Researcher: The target is a luciferase-like protein from Ktedonobacteria, possibly just one domain, and the binder is a nanobody. Both are numbered sequentially.

Target: MVRMKYGFVLLGNDKQVVELAQEAEAAGWDAIFLPDDYGSAWLRLAAIAMKTERIRLGTMLTPLPQHHPWTVAAQAATLDHLSNGRVILAAGLGVLELDKFGLQENRKRAQMLDEGLDLLSLWWQGTSMRELTYQGRHYQLAEMAADVSWPTHKPLQQPRIPIWVVGGEKASQVRRSARWDGALMHGSPEEIRQRRAMIEAQRIDSVPLEYIVEGETPGNDPEQARAITQAYAEAGATWWIESMWEEKDRGYDIRERIRMGPPGGVQVR

Starting nanobody: DVQLQASGGGSVQAGGSLRLSCVASQNISTFKLLGWYRQVPGSQRERVALILYGEKYYAGSVEGRFTISRDNAKNSIYLQMNNLKPEDSAVYYCRAMLYNDYWGQGTQVTVSS

Predicted structure:
Amino acid sequence: MVRMKYGFVLLGNDKQVVELAQEAEAAGWDAIFLPDDYGSAWLRLAAIAMKTERIRLGTMLTPLPQHHPWTVAAQAATLDHLSNGRVILAAGLGVLELDKFGLQENRKRAQMLDEGLDLLSLWWQGTSMRELTYQGRHYQLAEMAADVSWPTHKPLQQPRIPIWVVGGEKASQVRRSARWDGALMHGSPEEIRQRRAMIEAQRIDSVPLEYIVEGETPGNDPEQARAITQAYAEAGATWWIESMWEEKDRGYDIRERIRMGPPGGVQVR
Amino acid sequence: DVQLQASGGGSVQAGGSLRLSCVASQNISTFKLLGWYRQVPGSQRERVALILYGEKYYAGSVEGRFTISRDNAKNSIYLQMNNLKPEDSAVYYCRAMLYNDYWGQGTQVTVSS
Repeated sequence: MVRMKYGFVLLGNDKQVVELAQEAEAAGWDAIFLPDDYGSAWLRLAAIAMKTERIRLGTMLTPLPQHHPWTVAAQAATLDHLSNGRVILAAGLGVLELDKFGLQENRKRAQMLDEGLDLLSLWWQGTSMRELTYQGRHYQLAEMAADVSWPTHKPLQQPRIPIWVVGGEKASQVRRSARWDGALMHGSPEEIRQRRAMIEAQRIDSVPLEYIVEGETPGNDPEQARAITQAYAEAGATWWIESMWEEKDRGYDIRERIRMGPPGGVQVR
Repeated sequence: DVQLQASGGGSVQAGGSLRLSCVASQNISTFKLLGWYRQVPGSQRERVALILYGEKYYAGSVEGRFTISRDNAKNSIYLQMNNLKPEDSAVYYCRAMLYNDYWGQGTQVTVSS
């Protein structure tokens, strides 16, 4: 039986997230994720990587259209080596309401996301900078005439760092989800089951895809927490990402919730 | 996907109050952005109030008069509008975003002087 994996979105200041990641590892969580707030997440993840040994590391999530894709590629590959192959890259469009810096208009972002993902995959093949070429609607990289052979960072994980993408019901969203390594989804367990079926119908290879659901469970009620996540596991979700985005009185804080451990099921030892 | 149904609009005199409701067809507890926008015909849709990563933000023209809130158990977003002015007359749209962007159909608010 394949066990559901459990991640946690860490919220806190720069030093707090390192401590929380260590506590999440000790409490048996499979991964931690940081919100990507336009650049700082990668440095914080590097600090976490150096202070943890087994827990997976990722963003929730990288607004890829708002960055140069080759910068993200280099940062992720570097982190992958620092962490001994623990990186997960979750990519989406970003939140326009946080665009204090005049980032690009949303209508182009889906196309930029797809081209950005192409460029990550190409970069991670270890191609010489001079020979790396790409021709898209938003990104064009021409062969360089006089350059030196800069190393494109080939990550430790093969065939690549796992890429999770935002999903949805539109045909283009289903195709994107089927092409990469995981689909970020939302909905009822039955809606998750249906979306998984739609995505699986479009896959050609047999490499397992991750199906990721984000939510909140009551830390002080482990039976209910297990019941919630088990319903999603039975519907075909492979990851539950615990998220405490809303400010409310729960009777415990994020550190305490982390220490209580992942919801139900048999945990990794 | 997610359906949003806005309601609670109507006509009131200046100084009056209204409470708008928006019911989602699915669980919205993890949505990163929940909000209310408004549009006067011929103008661009403008931001009124947001809950973004758990924090509330208001347009300057409504701060102190409007309050956004949520009830996750009812999959609902609310806008309490107090001390309404004729300038607040518009169609009000709710919005919810996690990975995708969802909009309600709108509810008309009319404030007479």

Where is the site?

Modeller: Mostly on target loops, with acidic Glu97, Glu214 and Glu246 alongside Val95, Val166, His186 and Trp245. All structures and binding effects here are computed, not measured in experiments.

Researcher: What does L52D do? Leu52 in CDR2 only grazes target Val95, Glu97 and Leu98.

Modeller: It is predicted to diminish binding, and no reliable pose emerges. Aspartate may be repelled by target Glu97.

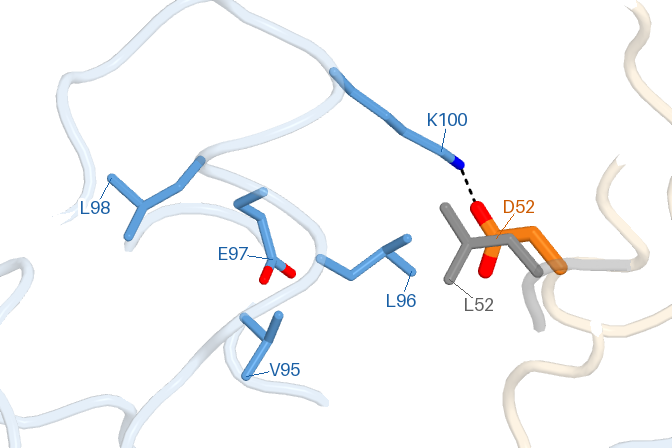
L52D near target Val95, Glu97 and Leu98, with the old side chain gray, the new orange and the target blue. In every panel, a dashed line is a polar contact in that particular model; the description keeps to bonds found in a majority of the models.

Researcher: And Y102R? Tyr102 in CDR3 has no lasting target contact.

Modeller: Predicted binding is weaker, with an uncertain pose. The contacts don't explain why.

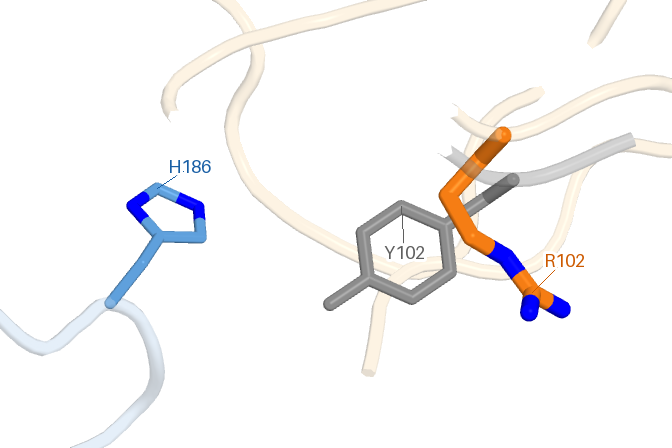
Y102R with target His186.

Researcher: Consider T30R/R95S/N100G. In CDR1, Thr30 rests on target Gly215. In CDR3, Arg95 forms a salt bridge with target Glu97, and Asn100 hydrogen-bonds to target Gln173 and the Gly167 backbone.

Modeller: This variant is expected to be a much weaker binder, with no dependable placement. Losing the salt bridge may contribute, but the changes can't be separated.

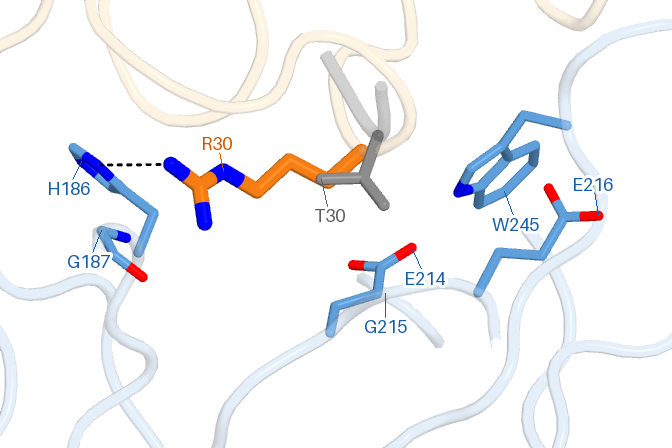
T30R with target Glu214, Gly215 and Trp245.

Researcher: What about N27R/Y53R/L98Q? Asn27 in CDR1 makes no steady contact, Tyr53 in CDR2 lies against target Leu98 and Trp245, and the binder's Leu98 in CDR3 meets target His186.

Modeller: Predicted binding is stronger, so this becomes the baseline. Arg27 lies against target His186, bonds to it through its own backbone, and hydrogen-bonds to target Tyr232 and the Glu214 backbone. Arg53 packs against target Pro35 and Trp245 and pairs with Asp37. Gln98 adds a hydrogen bond to target His186. Long polar side chains probably suit this acidic site by both packing and bonding, though the credit is shared.

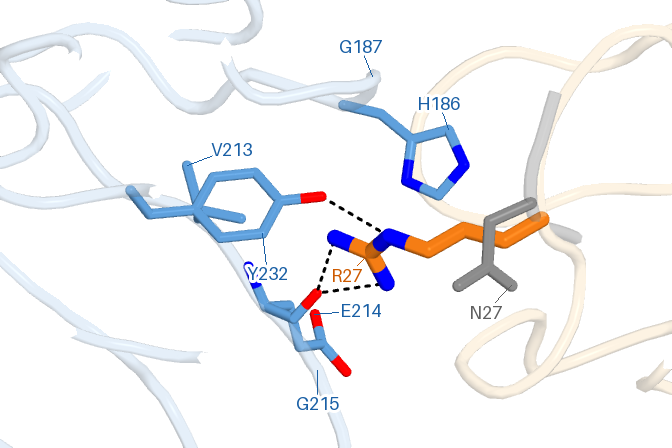
N27R with target His186, Glu214 and Tyr232.

Researcher: How does R27Y/F31N/G54A fare? Arg27 has those contacts, Phe31 in CDR1 leans on target His186, and Gly54 in CDR2 skims target Trp245 and Glu246.

Modeller: It is predicted to diminish binding sharply, leaving the pose unresolved. Disturbed packing around target His186 is a plausible cause.

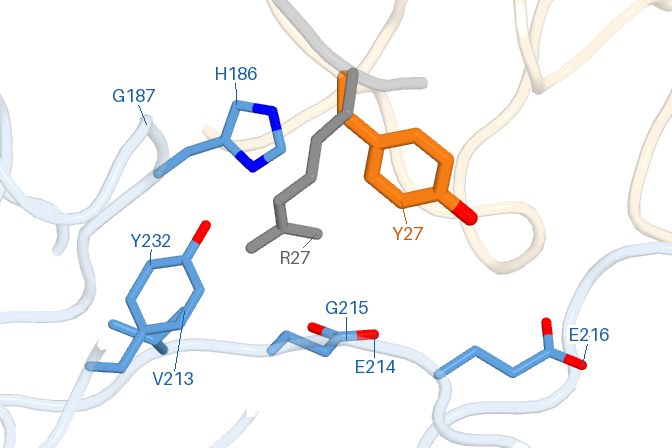
R27Y, overlaid on the earlier pose, with target His186, Glu214 and Tyr232.

Researcher: And L50N/R95I/Y99D? Leu50 in CDR2 now lacks steady contact, and Arg95 pairs with target Glu97. Tyr99 in CDR3 nestles against target Leu61, Val166 and Leu184 and hydrogen-bonds to Glu214.

Modeller: Predicted binding is far weaker, without a credible pose. Aspartate would put negative charge among hydrophobic residues and near target Glu214, though the other changes may also matter.

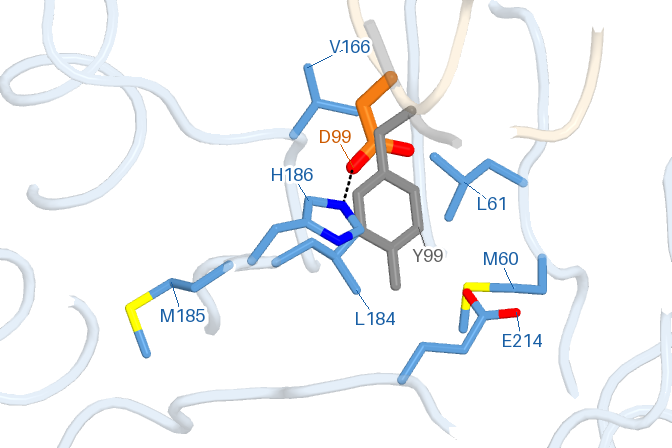
Y99D with target Leu61, Val166, Leu184 and Glu214.

Researcher: What of R53K/N100S/D101F? Arg53 engages target Pro35, Asp37 and Trp245. In this baseline Asn100 only brushes target Val166, Gly167 and Gln173, and Asp101 in CDR3 grazes target Leu96.

Modeller: A much weaker binder is expected, and its placement is uncertain. Lysine keeps the charge but lacks arginine's flat end group, which may matter beside target Trp245. Either CDR3 change could also be responsible.

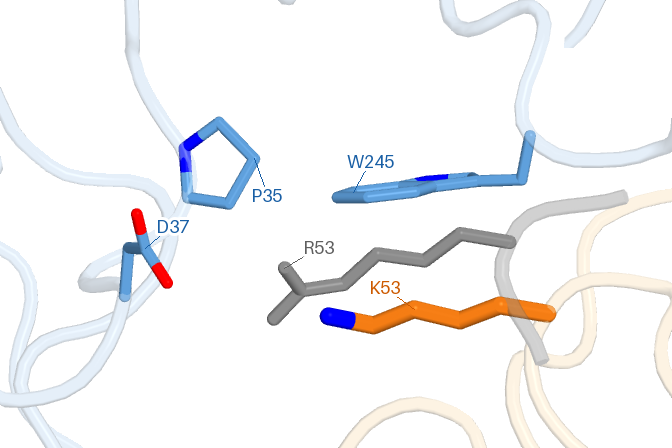
R53K with target Pro35, Asp37 and Trp245.

Researcher: Take F31R/G54D/R95G. Phe31 contacts target His186, Gly54 skims target Trp245 and Glu246, and Arg95 pairs with target Glu97.

Modeller: These changes are predicted to diminish binding greatly, and no trustworthy pose results. Removing a salt bridge while adding an acid near target Glu246 probably suits this surface poorly.

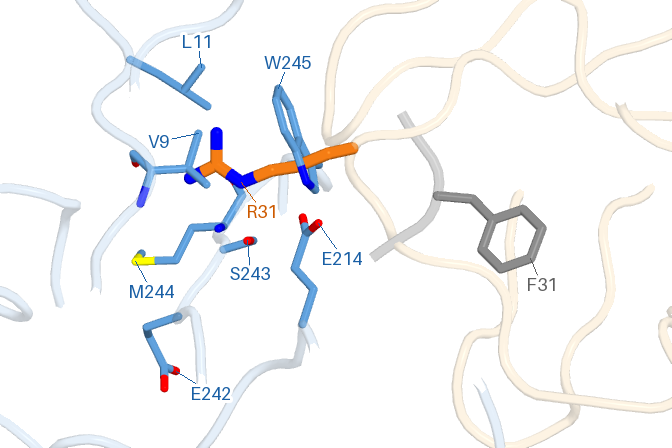
F31R, overlaid on the earlier pose, with target Glu214, Ser243 and Trp245.

Researcher: And T30V/L50I/Q98Y? Thr30 touches target Glu214 and Gly215, with a backbone hydrogen bond to Trp245. Leu50 has no steady partner, and Gln98 bonds to target His186.

Modeller: Predicted binding is weaker. Val30 retains only target Gly215, and Ile50 stays unengaged. Tyr98 lies against target His186 and Glu214 without the hydrogen bond. Arg27 also loses its packing on target His186 and its bond to Glu214. Extra bulk seemingly cannot replace these polar links.

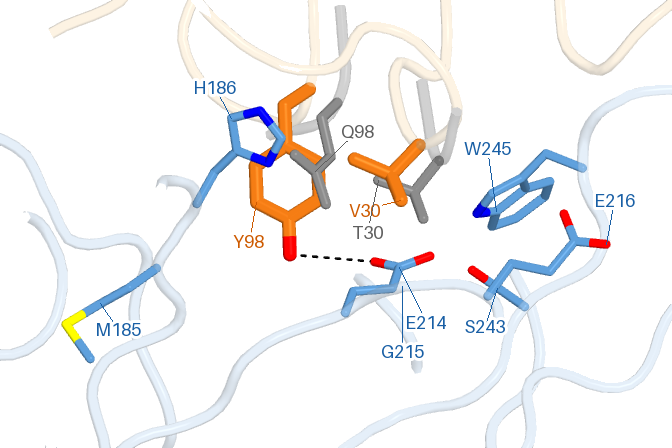
T30V and Q98Y with target His186, Glu214 and Gly215.

Researcher: What happens with S29N/K32R/M97F? In CDR1, Ser29 has no lasting contact, while Lys32 pairs with target Glu214 and rests on Trp245. Met97 in CDR3 meets target Val95.

Modeller: This is expected to be a stronger binder and becomes the baseline. Asn29 only grazes target Glu216 and Trp245, while Arg32 and Phe97 keep their predecessors' partners. Flatter side chains may fit better, but the contacts hardly explain the gain.

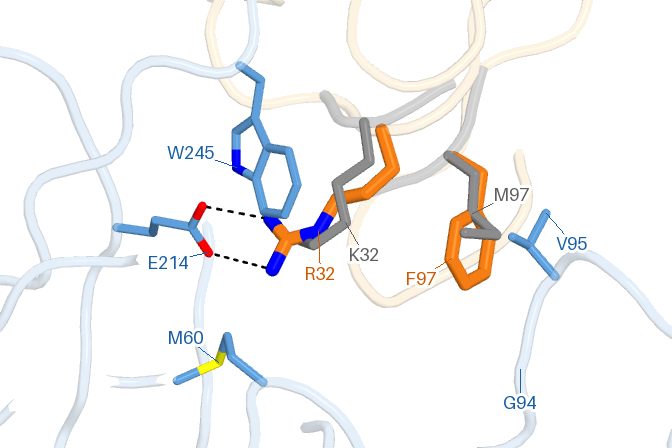
K32R and M97F with target Val95, Glu214 and Trp245.

Researcher: How about R27Y/R32F/R95Y? Arg27 holds target His186 and the Glu214 backbone, and Arg32 engages target Glu214 and Trp245. Arg95 here merely brushes target Val95.

Modeller: Predicted binding is much weaker. Tyr27 barely reaches target Tyr232, Phe32 shifts to target Val95 and Leu98, and Tyr95 still grazes target Val95. Tyr102 gains a hydrogen bond to target His186, but Arg53 loses its salt bridge, and framework contacts with target Glu246 loosen. Stripping positive charge probably unsettles the fit on this acidic surface.

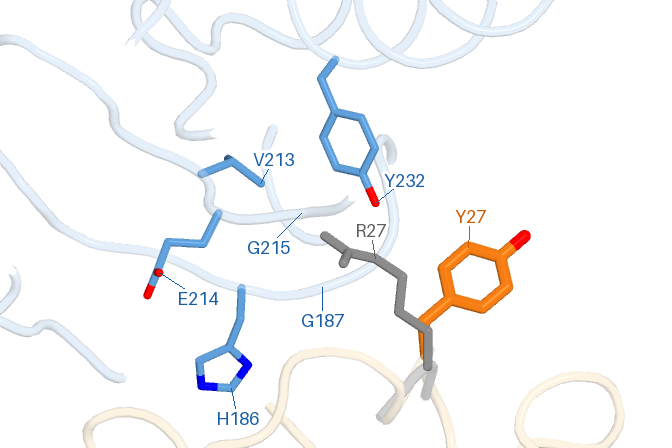
R27Y with target His186, Glu214 and Tyr232.

Researcher: And T30I/R53A/Y99L? Thr30 sits on target Glu214 and Gly215, and Arg53 engages target Asp37 and Trp245. Tyr99 occupies the hydrophobic patch around target Leu184 and bonds to Glu214.

Modeller: The combination is predicted to diminish binding severely, with no settled pose. Alanine cannot form the salt bridge, nor leucine the hydrogen bond, and both losses may count.

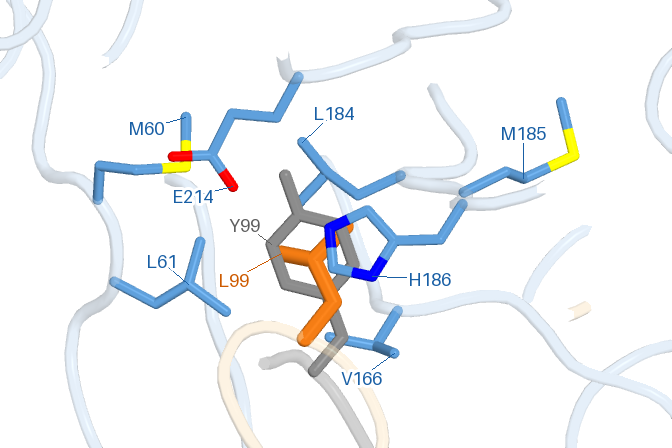
Y99L with target Leu61, Leu184 and Glu214.

Researcher: What does N100L do? In this baseline, Asn100 hydrogen-bonds to target Gln173 and the Gly167 backbone.

Modeller: It is predicted to boost binding and is carried forward. Leu100 gives up those bonds and packs against target Val166. The change stands alone, so the credit is its own. Covering valine is probably worth more than hydrogen bonds that water could also supply.

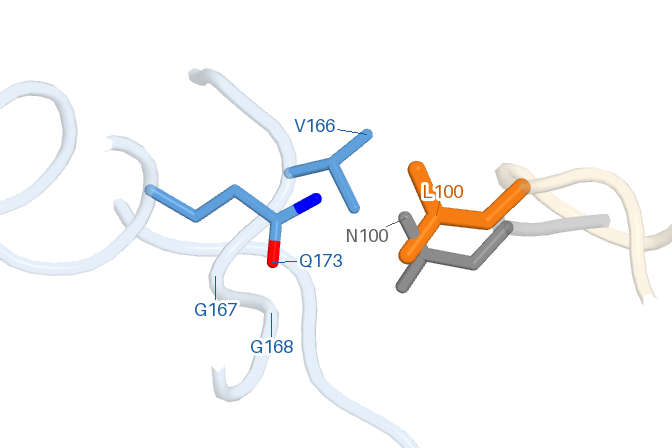
N100L with target Val166, Gly167 and Gln173.

Researcher: Consider G54V/F97I/L100Y. Gly54 skims target Trp245, Phe97 covers target Gly94 and Val95, and Leu100 meets target Val166.

Modeller: This variant is expected to be a far weaker binder. Val54 grazes target Trp245 and Glu247, and Ile97 keeps only target Val95. Tyr100 spreads over target Leu93, Val166, Gly167 and Gln173, bonding to Arg176 and the Val166 backbone. Meanwhile, Gln26 in CDR1 loses target Gly187 and Ser188. Local gains may come at the expense of fit elsewhere.

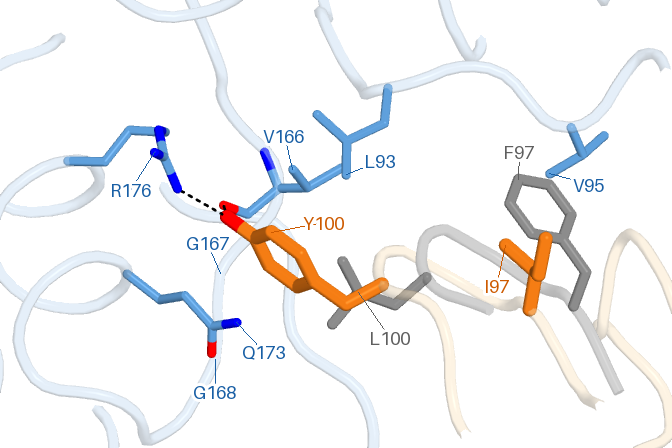
L100Y and F97I with target Val95, Val166 and Arg176.

Researcher: And R53L/G54R/F97H? Arg53 engages target Pro35, Asp37 and Trp245, Gly54 skims that tryptophan, and Phe97 covers target Gly94 and Val95.

Modeller: Predicted binding is weaker. Leu53 keeps only target Trp245, and His97 only target Val95. Arg54 touches target Leu11, pairs with Glu247 and bonds to the Met244 and Trp245 backbones, while Leu100 loses target Val166. The new salt bridge apparently doesn't offset the losses.

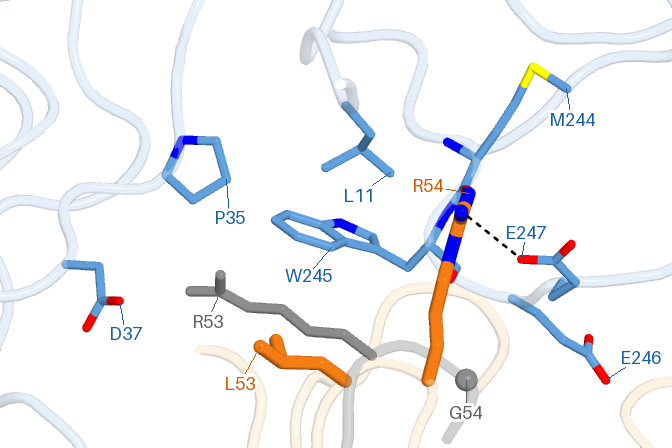
G54R and R53L with target Asp37, Trp245 and Glu247.

Researcher: What about T30F/F97L/L100I? Thr30 rests on target Glu214 and Gly215, Phe97 on target Gly94 and Val95, and Leu100 on target Val166.

Modeller: It is predicted to diminish binding markedly, and the pose is unreliable. All the replacements are hydrophobic, so shape may matter here, perhaps through Phe30 crowding the target backbone.

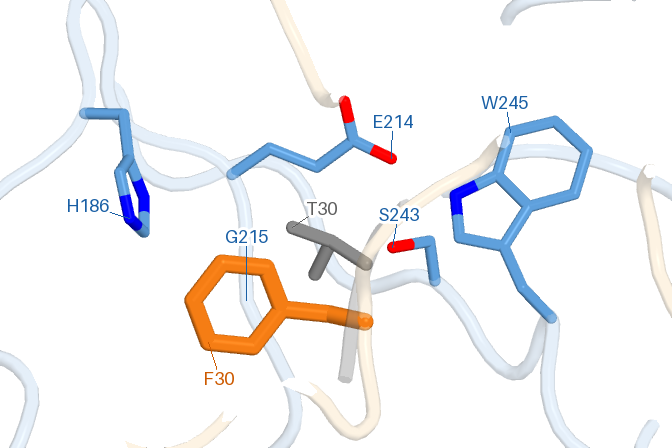
T30F with target Glu214, Gly215 and Trp245.

Researcher: And F97N/Y99T/L100F? Phe97 covers target Gly94 and Val95, Tyr99 spans the hydrophobic patch and target Glu214, and Leu100 meets target Val166.

Modeller: A much weaker binder is expected, without a convincing pose. Shrinking the side chains at 97 and 99 probably removes much of CDR3's packing.

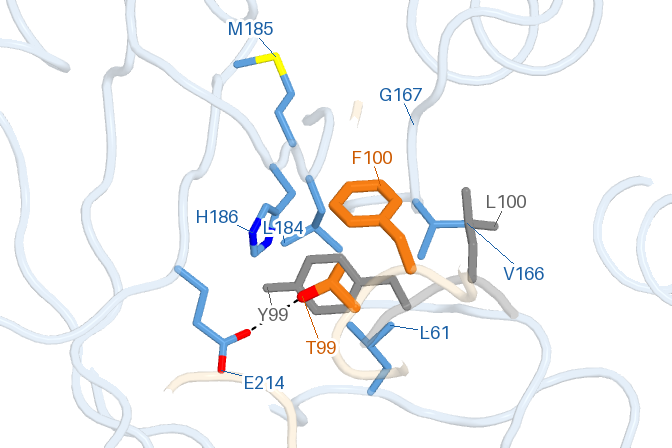
Y99T and L100F with target Leu61, Val166 and Leu184.

Researcher: Which design is best overall?

Modeller: The one carrying N27R/S29N/K32R/Y53R/M97F/L98Q/N100L. Its predicted binding is far stronger than the starting design's, and its interface is confidently modelled.

Final sequence: DVQLQASGGGSVQAGGSLRLSCVASQRINTFRLLGWYRQVPGSQRERVALILRGEKYYAGSVEGRFTISRDNAKNSIYLQMNNLKPEDSAVYYCRAFQYLDYWGQGTQVTVSS

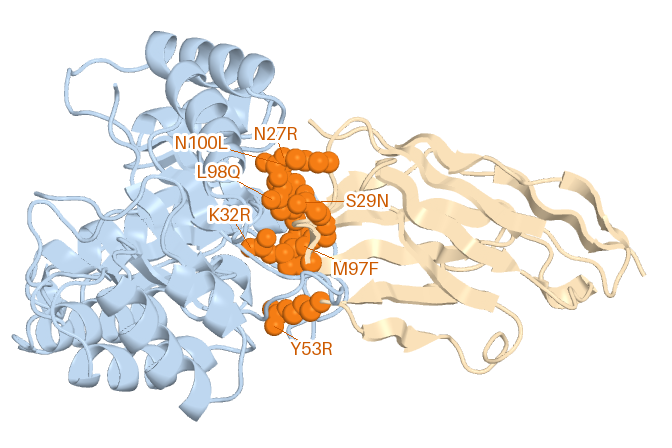
The final complex, with the target pale blue, the binder pale orange and changed side chains as orange spheres.

Researcher: So what does this target want from a binder?

Modeller: The predictions favor positive charge facing its acids: binder Arg32 at target Glu214, Arg53 at Asp37, Arg47 and Arg95 at Glu97, and Arg70 at Glu246. Around target His186, they favor side chains that pack and hydrogen-bond, as binder Gln26, Arg27 and Gln98 do, with Phe31 alongside and a small Thr30 against target Gly215.

In CDR3, they favor Phe97 over target Val95, Leu100 on target Val166, and Tyr99 reaching from the hydrophobic patch to target Glu214. They disfavor adding acids near the target's own, replacing the interface arginines and shrinking Tyr99. Most of these preferences come from combined changes, so Leu100 has the clearest individual support.